The starting design was a nanobody, a single antibody domain, set against an AcrR-family DNA-binding transcriptional regulator from Actinomycetes. Every structure and every change in binding described here came from computation, and none was measured in the lab.

Target sequence: MALNGRKAQAARNDEIIVAAAREVFIADPSAPIAAVADHAGVGISALYRRYPSKDDLLRKLCFDGLMTHIETLEAALADDGDAWTVFETFMRRVVEKDTHSITIALAGKFTPSEELYDAAARAGRLGTELMDRTRKAGAIRADFSDADLGAVFEQLAAIHIGDEERTSALRQRYLTLVLDGLRTATTPLPGTPPTLEERAQRWAVP

Starting nanobody: EVQLVESGGGVVQPGGSLRLSCVASRINISYLPMAWYRQTPGNQRDWLATIQPKGSTDYADSVKGRFTVSRDNAKNTVYLQMNSLRPEDTALYYCRDPISDYWGQGTLVTVSS

A model of the two together, with the target as the first chain:
Amino acid sequence: MALNGRKAQAARNDEIIVAAAREVFIADPSAPIAAVADHAGVGISALYRRYPSKDDLLRKLCFDGLMTHIETLEAALADDGDAWTVFETFMRRVVEKDTHSITIALAGKFTPSEELYDAAARAGRLGTELMDRTRKAGAIRADFSDADLGAVFEQLAAIHIGDEERTSALRQRYLTLVLDGLRTATTPLPGTPPTLEERAQRWAVP
Amino acid sequence: EVQLVESGGGVVQPGGSLRLSCVASRINISYLPMAWYRQTPGNQRDWLATIQPKGSTDYADSVKGRFTVSRDNAKNTVYLQMNSLRPEDTALYYCRDPISDYWGQGTLVTVSS
């Protein structure tokens, strides 16, 4: 099905706005929405027609990141292959796609919508299912939990060295150390994983 | 295990009022957003209202001005005050912790003459 010229132009403009917003807000979550219009090369009135508030744009960015993460989880859960290989592939794809940089940068900076809460809940359930399957297969250490998984992605997302290609390569380099520690380590993890309350505080809105 | 228990449902005439309660146990809701939903037979659950930890609220257009969500963190409880009830408000009402995706069992509200 082909879009007409006006719909096709609107779709391309939205992609440009979203990409610019992602770059701007990962670099500076407090940036004004005008910085997005400047970076995207679009008029500020066109931006406001698509996204009437900064919160609307932030919700879109986080939702897109969550949907990508969900797709990656679904692909892993549909894969009947070797449990370690499935898990490793999942981990590498999440880091490659960088599904976490935008949500980490924006946590607590806007009021989540119902839709965003639903996406986060779905991602959590799928993540628990994948982790349960992987542990039951004996493919990863028993003391690593689904609550710990987010922290692994967060620390890799914090890496920003060189251009995008170089940053991606370094994230994969350090993910390899993490994966080795998940597969073969015998030293017990100290303490307990993050609680639900601790994780929720990050998203608390005044 | 975490439990959310709704109460306060019942039968009321159009134009009437009800106050629903949701008591949480084994989770401290002081730092959590809490939400109310409702479900009619054969339909998905509809979001109604959310209250943030510090008290800010948001409402679906269908209930704005008629329903008020509030919280009492000392009692680990969230409330839904429903005024000017209409027959279309007849539904099973649920509270939810949207962060951890816990749901209550629901409390039935019937609005009929």

Residues were numbered sequentially along each chain, without an antibody numbering scheme. The nanobody lay against a helix carrying target residues E114 to R125 and against the target's C-terminal stretch. On the helix, binder P33, P98 and I99 gathered around target Y117, while framework residues Y37 and W47 rested on target E114. Binder R96 and D101 formed salt bridges with target D118 and R125, respectively. Toward the C-terminus, the CDR1 loop met target E197 and Q201, and CDR2 reached target P206. Each round made one mutation in the template, the best design up to that point.

Round 1 made Q52A in CDR2, which was predicted to weaken binding. The glutamine had only grazed target T111, Y117, V205 and P206, and the alanine variant could not be placed reliably on the target. Such light contacts explained little, though the glutamine may have filled space between these residues that a methyl group could not. Q52 stayed.

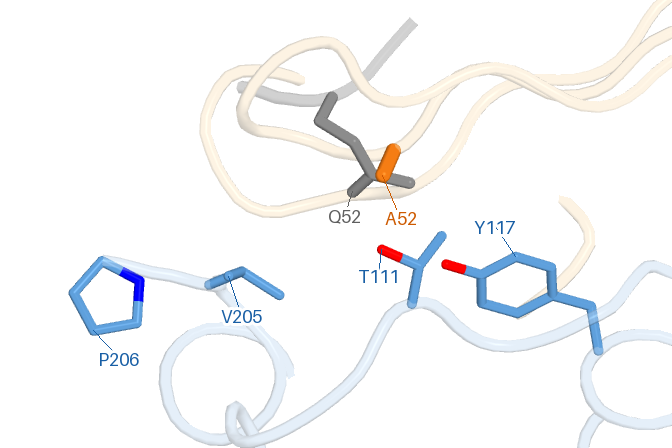
Q52A beside target T111, Y117, V205 and P206, with the old side chain in gray, the new one in orange and target residues in blue. Throughout, dashed lines are the polar contacts of just the one model drawn; the text goes by what most predictions agree on, which may be fewer bonds.

In round 2, the CDR3 mutation D101R was predicted to weaken binding. The aspartate had lain against target A121 and paired with target R125. The variant gave no dependable structure of the complex, but the reversal would have put a positive charge beside a positive charge, a likely source of repulsion. The template kept its aspartate.

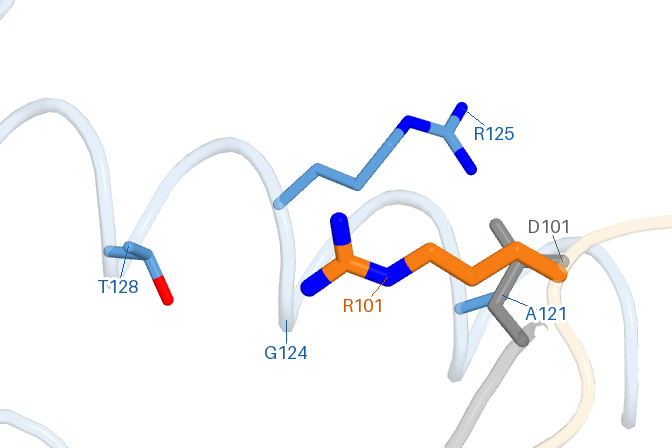
D101R with target A121, G124, R125 and T128.

Round 3 tested P33W in CDR1, and the prediction was weaker binding. Proline had pressed its small ring against target Y117, whereas the position of the tryptophan variant remained uncertain. The indole may have been too bulky, or the loop may have needed proline's constrained backbone. The mutation was dropped.

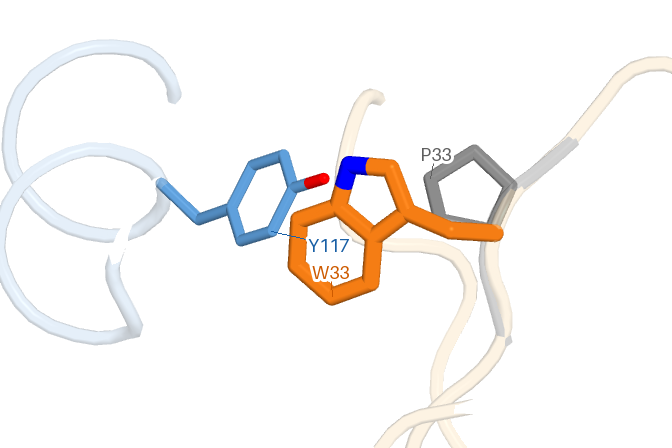
P33W near target Y117, with the variant laid onto the earlier design's pose.

R96Y, at the base of CDR3, came in round 4 and was predicted to weaken binding. Arginine had formed a salt bridge with target D118, and without it no convincing binding arrangement emerged. Tyrosine could donate a hydrogen bond but offered no positive charge, which plausibly mattered on this acidic part of the helix. R96 was retained.

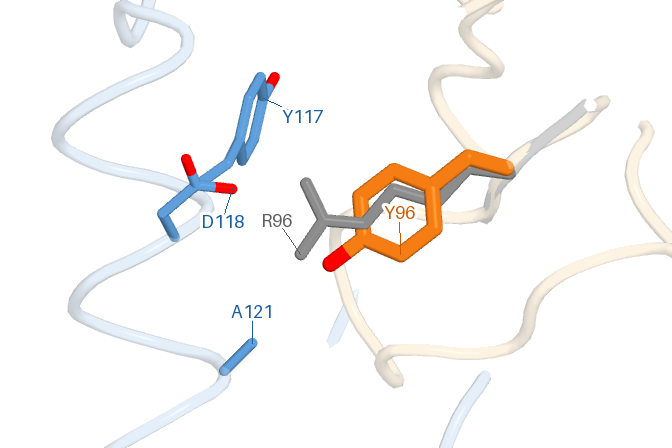
R96Y overlaid on the earlier design's pose, with target Y117, D118 and A121.

Round 5 introduced Y31H in CDR1, leaving predicted binding about the same. Tyrosine had leaned on target Q201, and histidine kept that contact while adding a hydrogen bond to it. A new hydrogen bond need not bring a net gain, since polar groups must give up water to form one. The template remained unchanged.

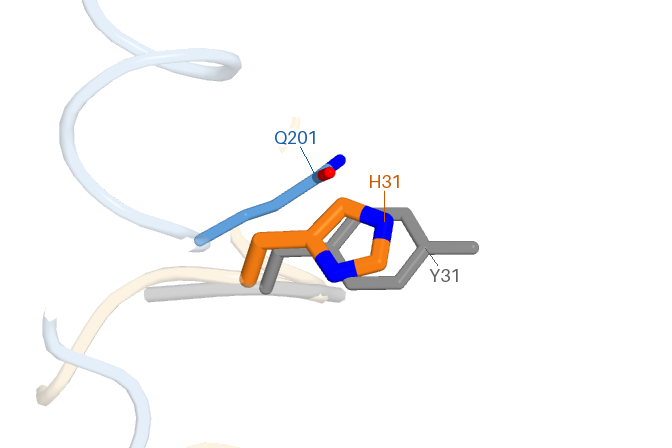
Y31H next to target Q201.

For R96N in round 6, the computation pointed to weaker binding. The salt bridge to target D118 was again removed, and the variant found no trustworthy placement. Asparagine was polar but short and neutral, so it presumably supplied neither the reach nor the charge of arginine. It was discarded.

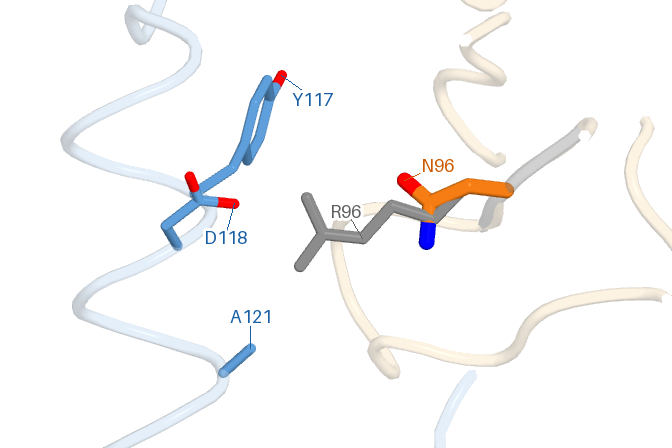
R96N superimposed on the earlier design's pose, near target Y117, D118 and A121.

Round 7 brought I99L in CDR3, a mutation predicted to weaken binding. Isoleucine had sat against target Y117, while the leucine variant could not be docked with confidence. The two side chains shared size and greasiness and differed in where they branched, so shape may have mattered, but the contacts did not settle the cause. Leucine was not adopted.

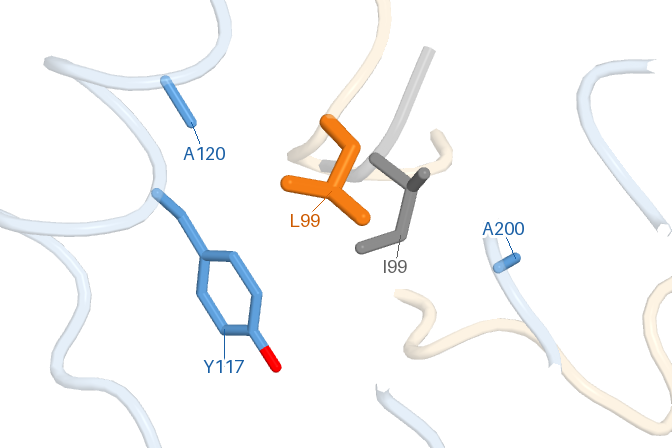
I99L among target Y117, A120 and A200.

With Y31S in round 8, predicted binding hardly moved. Where tyrosine had rested on target Q201, the small serine merely brushed target E197, A200 and Q201. Losing the whole ring at no clear cost suggested that this CDR1 side chain contributed little. The template kept Y31.

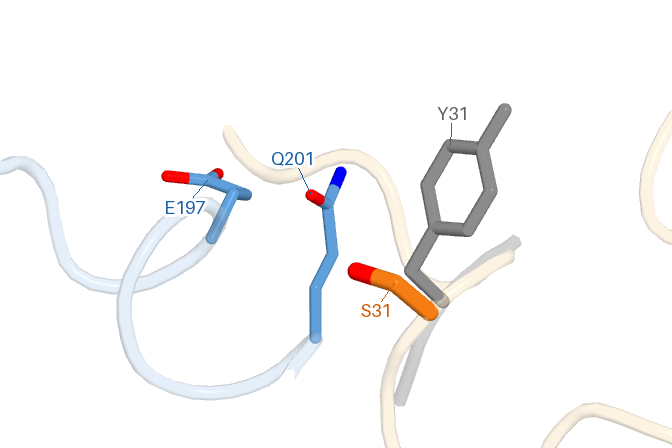
Y31S with target E197 and Q201.

Round 9 made D101N, which was expected from the computation to weaken binding. Aspartate had touched target A121 and bridged to target R125, and the asparagine variant yielded no reliable complex. Because asparagine preserved the shape while removing the charge, this was a cleaner test than D101R. Together they suggested that the negative charge itself mattered, and D101 stayed.

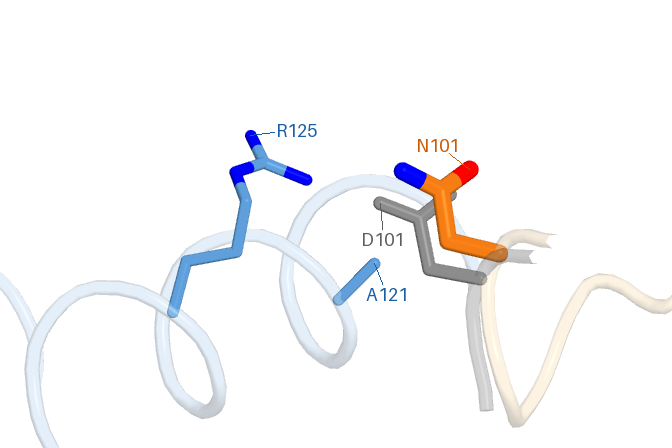
D101N beside target A121 and R125.

In round 10, I99W was predicted to strengthen binding. Isoleucine had contacted target Y117, and tryptophan kept that contact while extending to target P112, A120 and W203. Elsewhere, binder I27 settled against target E197, and binder D101 traded its packing on target A121 for packing on R125. The broad indole probably covered a largely nonpolar surface between the helix and the C-terminal stretch that neither isoleucine nor leucine could span. This variant became the template.

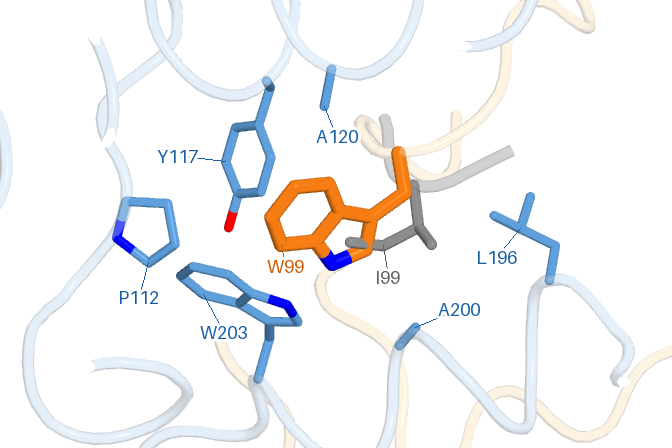
I99W surrounded by target P112, Y117, A120, L196, A200 and W203.

Round 11 changed the neighboring CDR3 residue with P98S, and binding was predicted to strengthen. Serine lay against target Y117 just as proline had. Binder T50 gained a hydrogen bond to target E114, while the packing of binder I27 on target E197 and of binder Y37 on E114 was lost. The local contact did not explain the gain, although releasing proline's constraint may have let the loop settle differently. S98 joined W99 in the template.

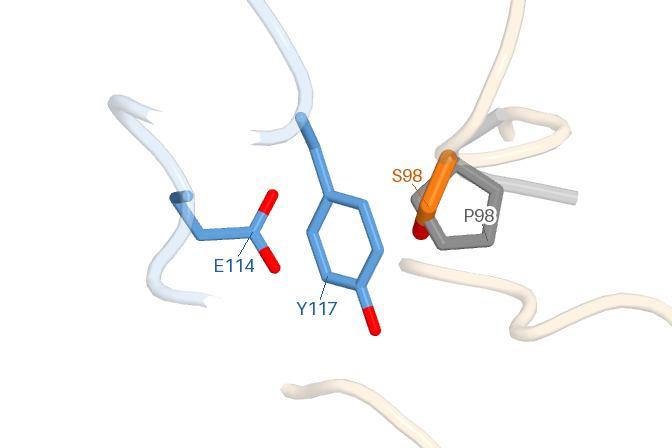
P98S with target E114 and Y117.

R96Q, tried in round 12, was predicted to weaken binding severely. Arginine had still been paired with target D118, and the glutamine variant had no credible placement. Glutamine reached farther than asparagine but was equally uncharged. With aromatic, short polar and longer polar replacements all faring worse, the lost positive charge was the simplest common explanation. The template held on to R96.

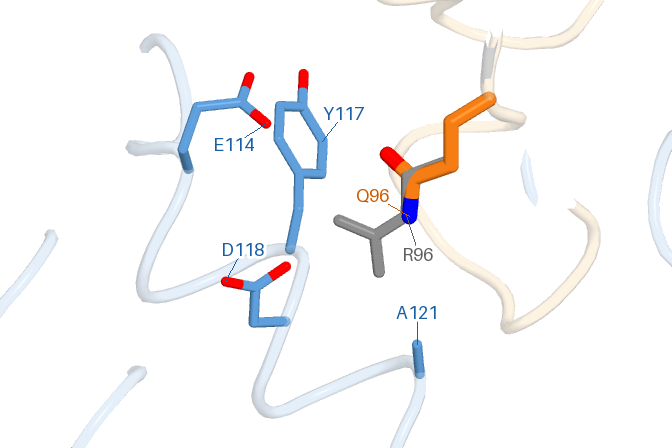
R96Q laid onto the earlier design's pose, with target E114, Y117, D118 and A121.

Round 13 made L32F in CDR1, which was predicted to strengthen binding. Leucine had touched target L196, and phenylalanine spread across target L196, E197 and A200. The larger, flat side chain likely buried more of this helix surface. Other contacts shifted too: binder Y31 came against target E197, Y37 returned to target E114, and Q52 met target T111. Meanwhile, binder N28 lost its backbone hydrogen bond to E197, W47 lost a hydrogen bond to E114, and W99 left target P112. F32 was carried forward.

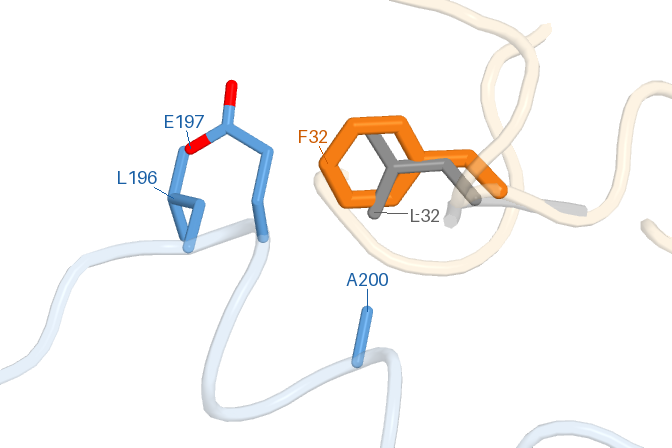
L32F against target L196, E197 and A200.

Y31F in round 14 made no appreciable difference to predicted binding. Both rings lay on target E197 and Q201, so the tyrosine hydroxyl appeared dispensable, in keeping with the tolerance of histidine and serine here. The template retained tyrosine.

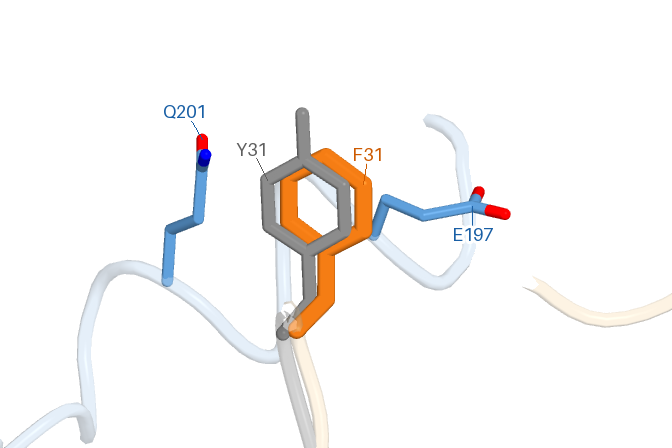
Y31F alongside target E197 and Q201.

Round 15 tested P33T, and binding was predicted to weaken sharply. Proline had remained against target Y117, whereas the threonine variant could not be positioned with any certainty. Threonine was close to proline in size, so bulk alone could not account for both this result and P33W. Proline's ring, through its fit or its hold on the CDR1 backbone, seemed the likelier requirement. P33 was kept.

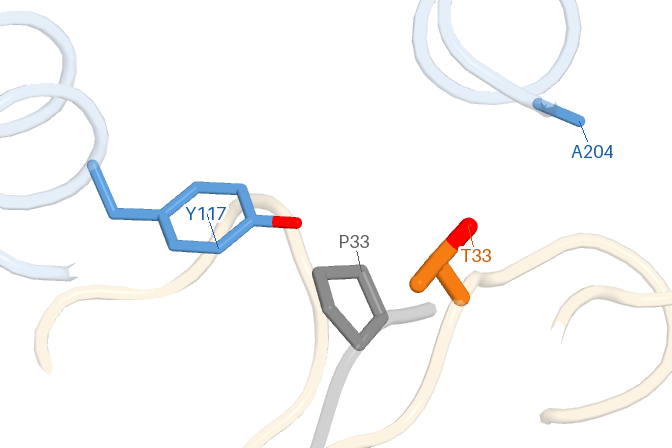
P33T overlaid on the earlier design's pose, near target Y117 and A204.

The best design overall came from round 13 and carried L32F, P98S and I99W. It was predicted to bind far more strongly than the start, although confidence in its modelled interface was only moderate.

Final nanobody: EVQLVESGGGVVQPGGSLRLSCVASRINISYFPMAWYRQTPGNQRDWLATIQPKGSTDYADSVKGRFTVSRDNAKNTVYLQMNSLRPEDTALYYCRDSWSDYWGQGTLVTVSS

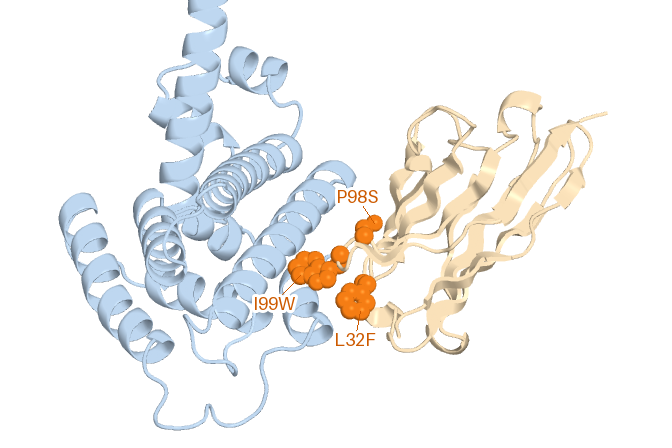
The whole final complex, with the target in pale blue, the binder in pale orange and the side chains that differ from the start as orange spheres.

Taken together, the predictions favored complementary charges along the target helix: arginine at binder position 96, which finally bridged both target E114 and D118, and aspartate at 101, facing target R125. They favored large aromatic side chains toward the C-terminal helix, with binder F32 on target L196, E197 and A200, and binder W99 ending up on target R199, A200 and W203.

Around target Y117, they preferred proline at binder position 33, serine at 98 and glutamine at 52. In the final model, Q52 hydrogen-bonded to Y117, and S98 joined binder Y37 and T50 in hydrogen-bonding to target E114. Position 31 tolerated every replacement tried and gained from none. The changes to avoid, on these predictions, were neutralizing R96, neutralizing or reversing D101, replacing P33, trimming Q52 to alanine and putting leucine at 99.